# Side-chain edits in a minibinder against an F420-dependent oxidoreductase

The target was a TIGR03668 family PPOX class F420-dependent oxidoreductase: MEAWQTQLLEDERSGVLGTIGRNGIPQLVPVCFAFIEGDVAIAIDEKPKRGGKLARVVNMERDPRVTLLIDHYEERWEQLAWLRLECRAVVLNRGREWPTALDALRQRYPRYQEMTLESLPLIRLNLKRVVGWRWQDEQTSDDQV

The starting binder had 92 residues: GRAEIRRLKRQIQRVQNQIQKIDDKWDPILDRIEARLSAAYDAGASESEIKAIQREKERVRDKMQKQLDPLLRRLERLQNRLAIAQARLAAQ

The two are predicted to dock like this:
């Protein structure tokens, strides 16, 4: 990854996770995430209210192709950027299976220090491809004739 | 016109085929490293062993991404030009 892409992942506190729904309809949910050792960690921080699994977990178990979008918006549009991480999800049944990820998540999100994540599922996104965009990179295009 | 749209579509297909060749080359290599990583987690491997495997995967992914980046950029430019050409035709 380029340096600006790494910096965007460090700076932005929220991403949008896309999973493939049962009928091929994408489900998009905001997530907290940590980029660690070349992959992405996402904690499951809530229980399903109806006693089943969260829809995004069911989707990832059925079809592990997922996308994580991280973007930066500000009024100085020359600072606009986004990253799309194309990943395959690996659902770990227990967060204790990846203790360095739990540490990273708790460092990024202090609220997770108050939660028992070791017995809950943890999502590891196996990163396959990065697609990046920046407004400033459009300034070097000479295709206007 | 319609000829420009056909030309752009052919160029897009060629770039997509080049991307597929890169995926075909690197995906088995990355899958093998991922299998080693998963096995290490299942075996309760040390933190340093896990980190070493993840760093190897990241280095290999970075090599693949370096080959993909110029093609992904060209694909985006071609798709934008196609959208403009299609909008111009629809406005006639």
């Amino acid at each position: 990854m380029e340096a600006w892409q790494t910096q965007l992942l460090e700076d932005e506190r929220s991403g949008v996770l896309g999973t493939i729904g049962r009928n091929g309809i994408p489900q998009l949910v905001p997530v907290c995430f940590a980029f660690i050792e070349g992959d992405v960690a996402i904690a499951i921080d809530e229980k399903p209210k109806r006693g089943g699994k969260l829809a995004r977990v069911v989707n990832m178990e059925r079809d592990p192709r997922v996308t994580l979008l991280i973007d930066h918006y500000e009024e100085r549009w020359e600072q606009l950027a986004w990253l799309r991480l194309e990943c395959r999800a690996v659902v770990l049944n227990r967060g204790r299976e990846w203790p360095t990820a739990l540490d990273a998540l708790r460092q990024r999100y202090p609220r997770y220090q108050e939660m028992t994540l070791e017995s809950l599922p943890l999502i590891r996104l196996n990163l396959k491809r990065v697609v990046g965009w920046r407004w400033q990179d459009e300034q070097t295009s000479d295709d206007q004739v | 016109g319609r000829a420009e749209i056909r030309r752009l579509k052919r160029q897009i297909q060629r770039v997509q085929n080049q991307i597929q060749k890169i995926d075909d080359k690197w995906d088995p290599i990355l899958d093998r490293i991922e299998a080693r990583l998963s096995a290490a987690y299942d075996a309760g491997a040390s933190e340093s062993e896990i980190k070493a495997i993840q760093r190897e995967k990241e280095r290999v992914r970075d090599k693949m991404q370096k080959q993909l980046d110029p093609l992904l950029r060209r694909l985006e430019r071609l798709q934008n030009r196609l959208a403009i050409a299609q909008a111009r035709l629809a406005a006639q």

The site centered on target strands carrying the basic R124, K128 and R129, the polar N126 and the acidic D39, bordered by the loop residues E37, G38 and W98. The binder met it with two helices, the first mainly supplying carboxylates and the second a mixture of polar and packing contacts.

All structures and outcomes here were predicted computationally, and none was measured. Each variant edited the binder's parent sequence, the best design up to that point.

## E to L at position 47, R to Y at position 61

This variant was computed to be strongly unfavorable. On helix 2, E47 had rested against target T100, while R61 hydrogen-bonded to the backbone of target G38. Tyrosine lacks arginine's charge and flexible reach, which may have mattered, but no reliable pose emerged to show the new contacts.

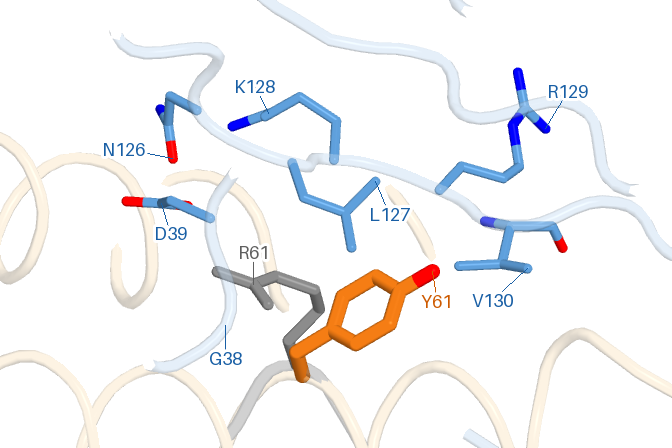
R to Y at position 61 near target G38 and L127, with the old side chain gray, the new one orange and target residues blue. Throughout, dashed lines are the polar contacts of just the one model drawn; some don't hold up in repeat predictions, and the text doesn't count them.

## Q to K at position 13, N to V at position 80

These edits were predicted to be neutral and were not kept. Neither position, one on each helix, steadily contacted the target before or after, consistent with the lack of effect.

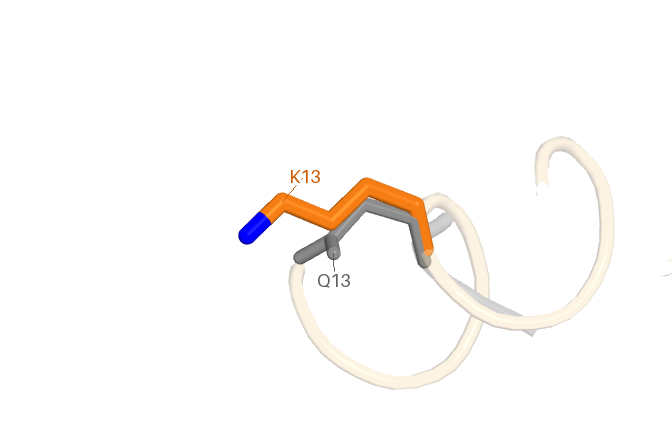
Q to K at position 13, with no target residue close enough to draw.

## R to K at position 61, D to F at position 69, E to L at position 76

The variant underperformed badly in silico and could not be placed confidently. Lysine kept the charge of binder R61 but not its guanidinium, which can donate several hydrogen bonds to a backbone. Replacing the acids near target V130 and E138 with hydrophobic residues could also have contributed.

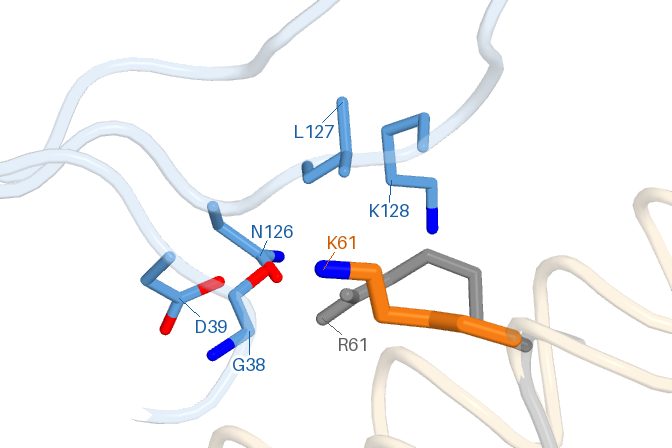
R to K at position 61, near target G38 and L127.

## D to G at position 31, K to R at position 57

The pair was predicted to be highly deleterious, leaving the pose uncertain. Binder D31 had formed a salt bridge with target K128, and binder K57 another with target D39. Glycine removed the carboxylate and tends to destabilize helices, while arginine may have fitted poorly beside target R124.

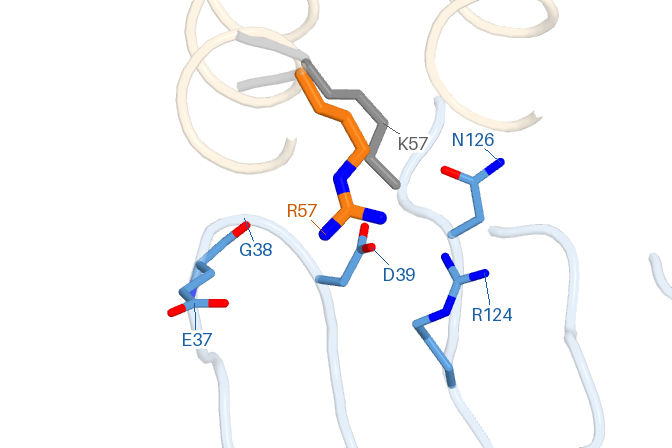
K to R at position 57, near target D39, R124 and N126.

## E to K at position 34, E to S at position 47, D to S at position 69

This combination was computed to be very unfavorable and gave no dependable complex. E34 on helix 1 had paired with target R124, so charge reversal plausibly turned attraction into repulsion, although its effect was not separated from that of the serines.

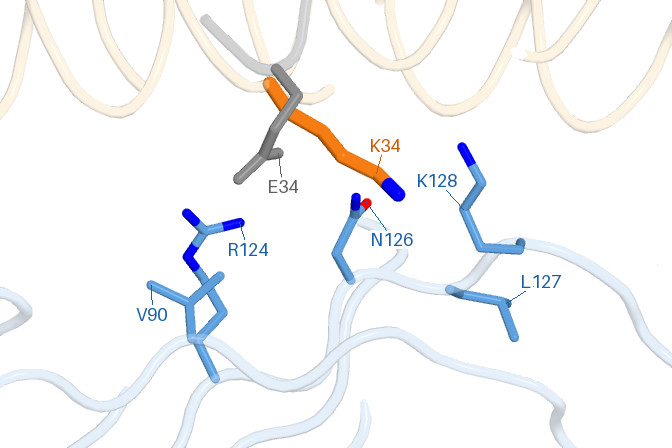
E to K at position 34, near target V90, R124 and N126.

## I to H at position 50, K to N at position 51, L to F at position 72

In silico, this variant underperformed the parent sequence. Binder K51 and L72 had packed against target E37 and R129, respectively, whereas binder I50 had no stable partner. Without a trustworthy new pose, the cause remained open.

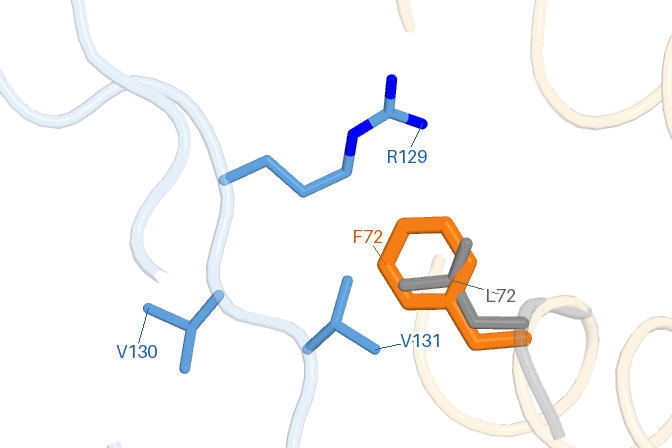
L to F at position 72, near target R129, V130 and V131.

## D to W at position 27, Q to F at position 65

Together, these edits were predicted to be deleterious, and the binding geometry was unresolved. Binder D27 had made a salt bridge with target K128, and binder Q65 a hydrogen bond to the backbone of target V130. Neither aromatic replacement could reproduce its predecessor's interaction, a likely cost.

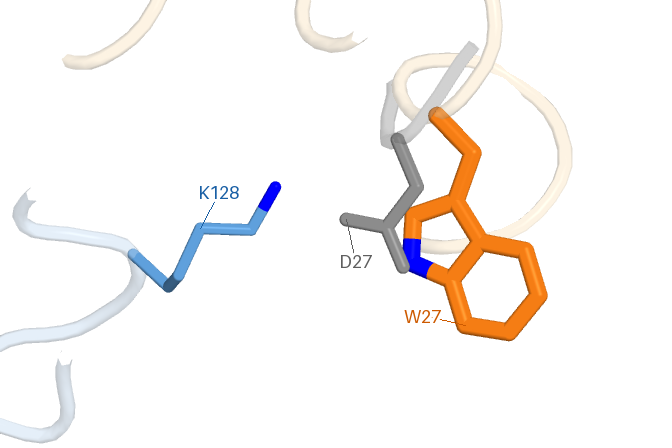
D to W at position 27, beside target K128.

## L to M at position 30, E to Q at position 58

The result was computed to be unfavorable, with no reliable placement. Binder L30 had only grazed target K128, and binder E58 had lain against target G38. These modest contacts did not explain the loss.

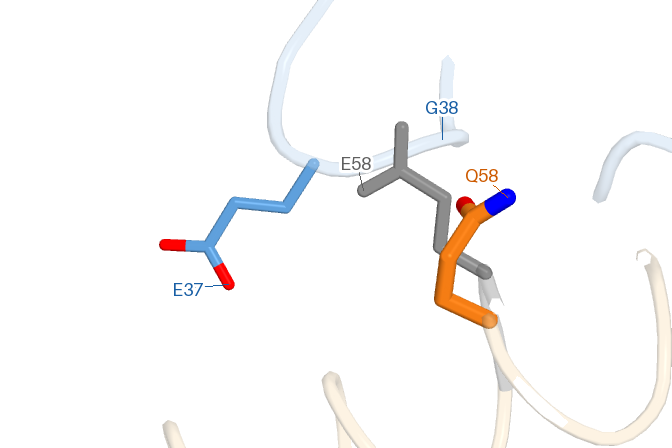
E to Q at position 58, near target E37 and G38.

## L to F at position 37, R to T at position 61

This variant underperformed by a wide margin in silico and lacked a credible pose. Binder L37 had just brushed target D39 and R124. Threonine, a poor helix former, was probably too short to reach the backbone of target G38, though phenylalanine's bulk may also have interfered.

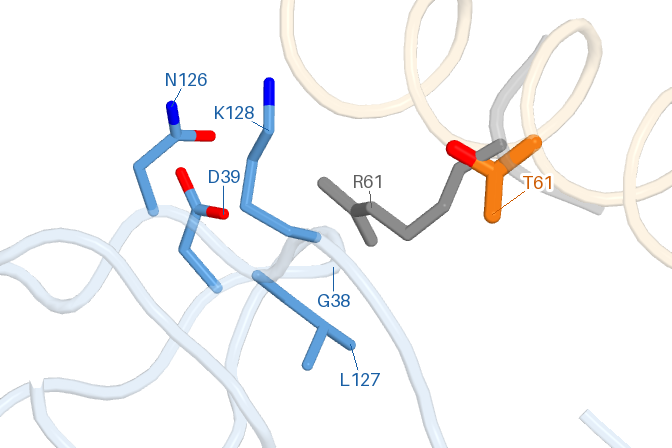
R to T at position 61, near target G38 and L127.

## E to D at position 47, K to R at position 57

Although both preserved charge, the edits were predicted to be strongly deleterious, and the pose was undetermined. Binder K57 had linked target D39 and N126 close to the positive R124, a niche that may suit a compact ammonium group. Shortening the side chain that met target T100 was another possible cause.

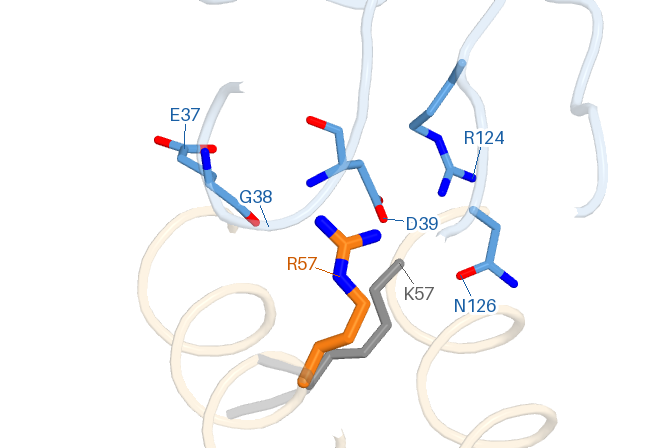
K to R at position 57, with target D39, R124 and N126.

## I to L at position 19, Q to Y at position 54, E to D at position 76

This variant greatly outperformed the starting design in silico and became the parent sequence. On helix 2, Q54 had packed against target E37, whereas the broader tyrosine covered both E37 and D39. Binder D76 no longer approached target E138, perhaps relieving repulsion, and position 19 lost a faint contact with target R129.

Elsewhere, binder Y41 moved from target W98 to R96, and binder L72 stopped packing on target R129. The gain could not be assigned to one edit.

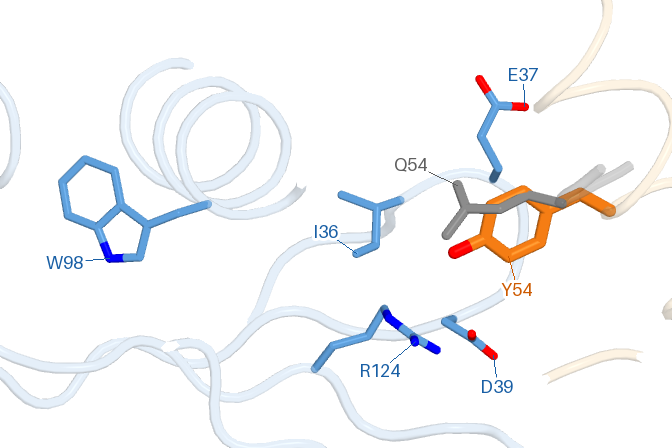
Q to Y at position 54, near target E37, D39, W98 and R124.

## L to F at position 30, Y to E at position 41

The pair was computed to be highly unfavorable, and no convincing complex formed. On helix 1, Y41 had packed against target R96 and E97. Glutamate removed the ring and may have repelled E97, while phenylalanine added bulk near target K128.

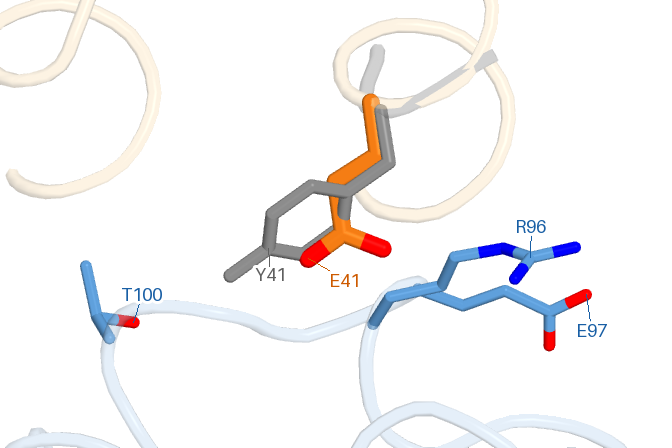
Y to E at position 41, near target R96, E97 and T100.

## D to V at position 27, E to Q at position 34, L to F at position 37

These edits were predicted to be severely deleterious, with the binder's placement in doubt. They removed the helix 1 charges that had paired with target K128 and R124, probably a major loss, and also enlarged a side chain bordering R124.

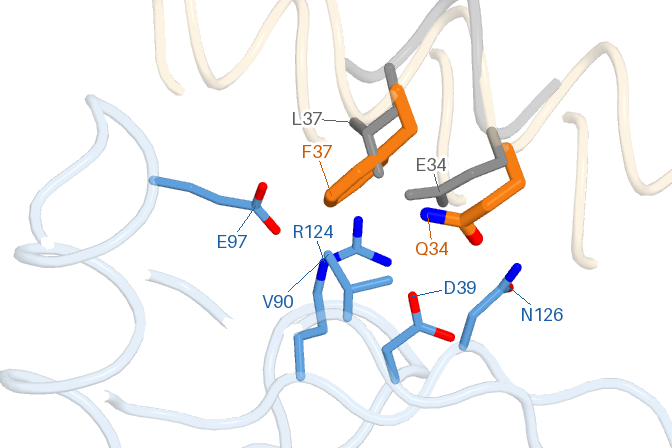
E to Q at position 34 and L to F at position 37, near target D39, V90 and R124.

## S to K at position 38, M to F at position 64, Q to M at position 65

The combination was predicted to be beneficial, and all three edits were carried forward. Binder Q65 had hydrogen-bonded to the backbone of target V130; the flexible, nonpolar methionine instead packed against target L127 and K128. Binder K38 only skimmed target E97, and binder F64 made no persistent contact.

The pose also shifted. Target K128 exchanged its salt bridge with binder D31 for one with D23 and gained packing from W26. Binder D27 settled against target R88, while binder Y54 stopped packing on target D39. The benefit may have reflected this whole rearrangement.

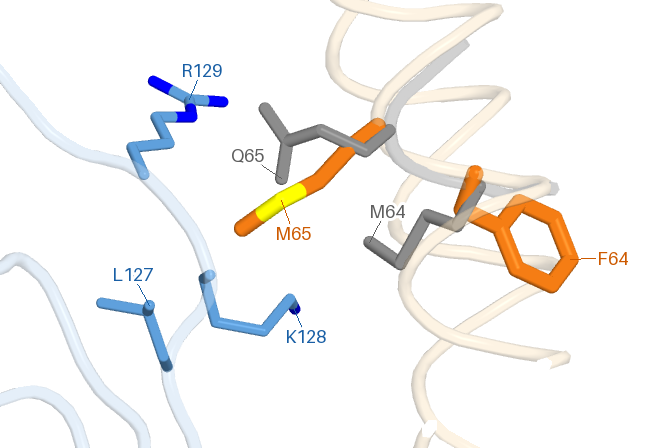
Q to M at position 65 and M to F at position 64, near target L127, K128 and R129, with the old binder overlaid on the new pose.

## D to E at position 23, Y to W at position 54

The variant underperformed sharply in silico, with no dependable pose. Binder D23 had paired with target K128 and R129, and binder Y54 had by now formed hydrogen bonds to target W98 and R124. Losing the tyrosine hydroxyl or lengthening the acid could have disrupted this geometry.

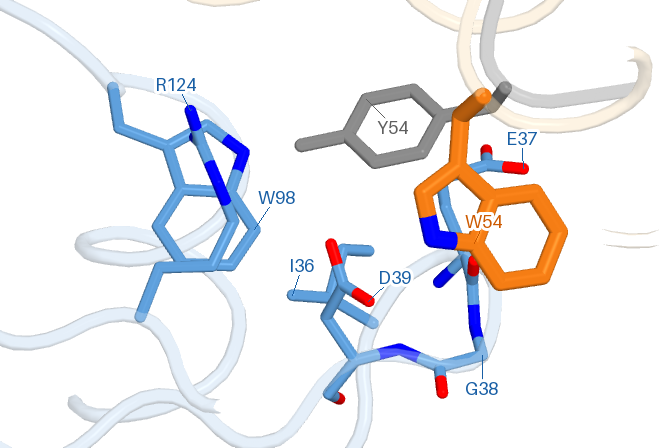
Y to W at position 54, near target E37, W98 and R124.

## K to E at position 9, D to E at position 23, E to D at position 34

This set was computed to be strongly unfavorable and could not be positioned reliably. Binder K9 had no steady target contact, but binder E34 had reached target V90, R124 and N126. Since positions 23 and 34 stayed acidic, side-chain length may have mattered as well as charge.

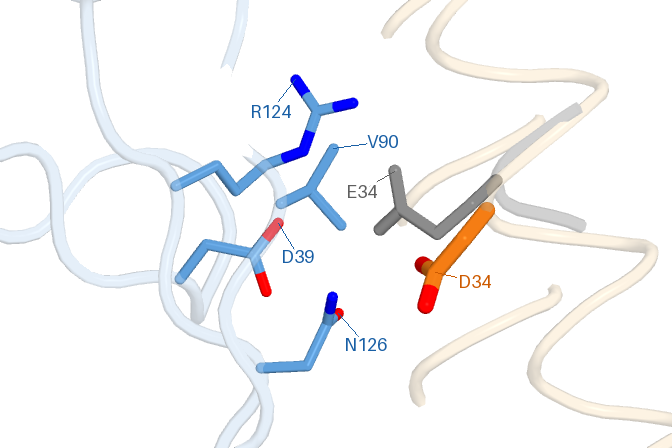
E to D at position 34, near target V90, R124 and N126.

## D to N at position 27, K to Y at position 38, Y to E at position 41

The predicted effect was highly deleterious, and the new contacts were unresolved. Neutral asparagine could not sustain binder D27's salt bridges with target R88 and K128, and glutamate removed a ring that had lain on target E97, W98 and P99. Either seemed a likelier cause than the edit at the peripheral position 38.

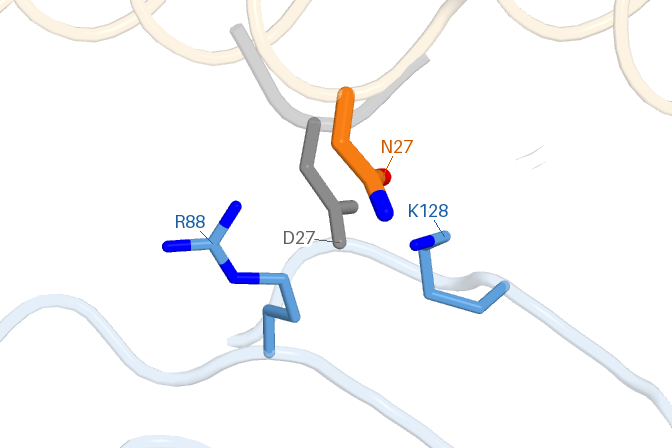
D to N at position 27, near target R88 and K128.

## E to I at position 34, Y to R at position 41, L to R at position 72

This variant was computed to be unfavorable. In a shifted pose, isoleucine packed against target R88 and N126 but lacked glutamate's salt bridge to R124 and hydrogen bond to N126. Binder R41 and R72 made only glancing contact with target L92 and V131. New interactions, including a hydrogen bond from binder W26 to the backbone of target K128, apparently did not compensate.

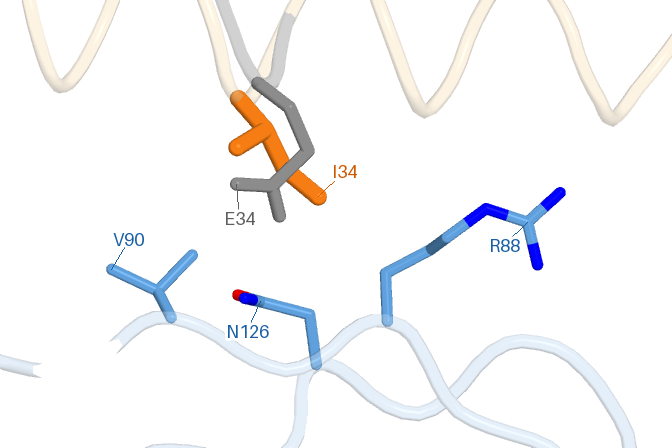
E to I at position 34, near target R88, V90 and N126, with the old binder overlaid on the new pose.

## Y to W at position 41, L to Q at position 72

The variant outperformed the parent sequence in silico, and both edits were kept. Tryptophan packed against the helical target residues R96 and E97, where tyrosine had covered E97, W98 and P99. Binder L72 had scarcely reached target R129, whereas glutamine packed against it and formed a hydrogen bond. The larger ring, the polar amide or both could have helped.

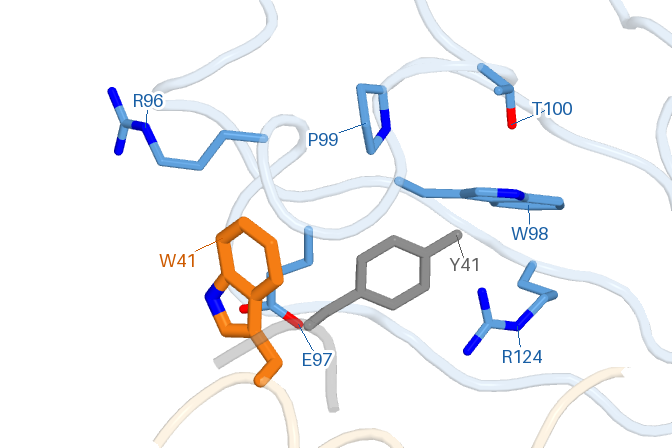
Y to W at position 41, near target R96, E97 and W98.

## The final design and what the predictions favored

This last variant was the best overall, far outperforming the start in silico with a confidently predicted interface: GRAEIRRLKRQIQRVQNQLQKIDDKWDPILDRIEARLKAAWDAGASESEIKAIYREKERVRDKFMKQLDPLQRRLDRLQNRLAIAQARLAAQ

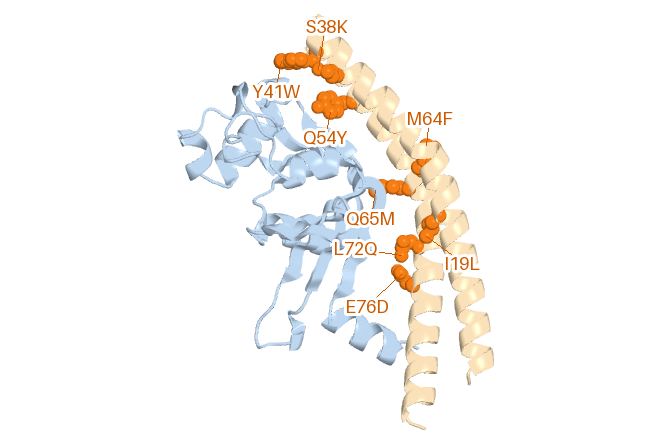
The final complex, with the target pale blue, the binder pale orange and side chains that differ from the start as orange spheres.

The predictions favored an acidic face on binder helix 1, with D23, D27 and D31 addressing target K128 and R88, and E34 reaching target R124 and N126. Binder W26 and L30 added packing along these strands, and an aromatic residue at position 41 covered target R96 and E97.

On helix 2, they favored tyrosine at position 54 for hydrogen bonding to target R124, and lysine at 57 and arginine at 61 for target D39, N126 and the nearby backbone. Methionine at 65 suited target L127 and K128, and glutamine at 72 suited target R129.

Because edits always came in groups, these individual preferences remained inferences. Overall, the predictions argued against neutralizing or reversing the interface acids, placing a charge at position 41, or assuming that similar residues were interchangeable at positions 23, 34, 54, 57 and 61.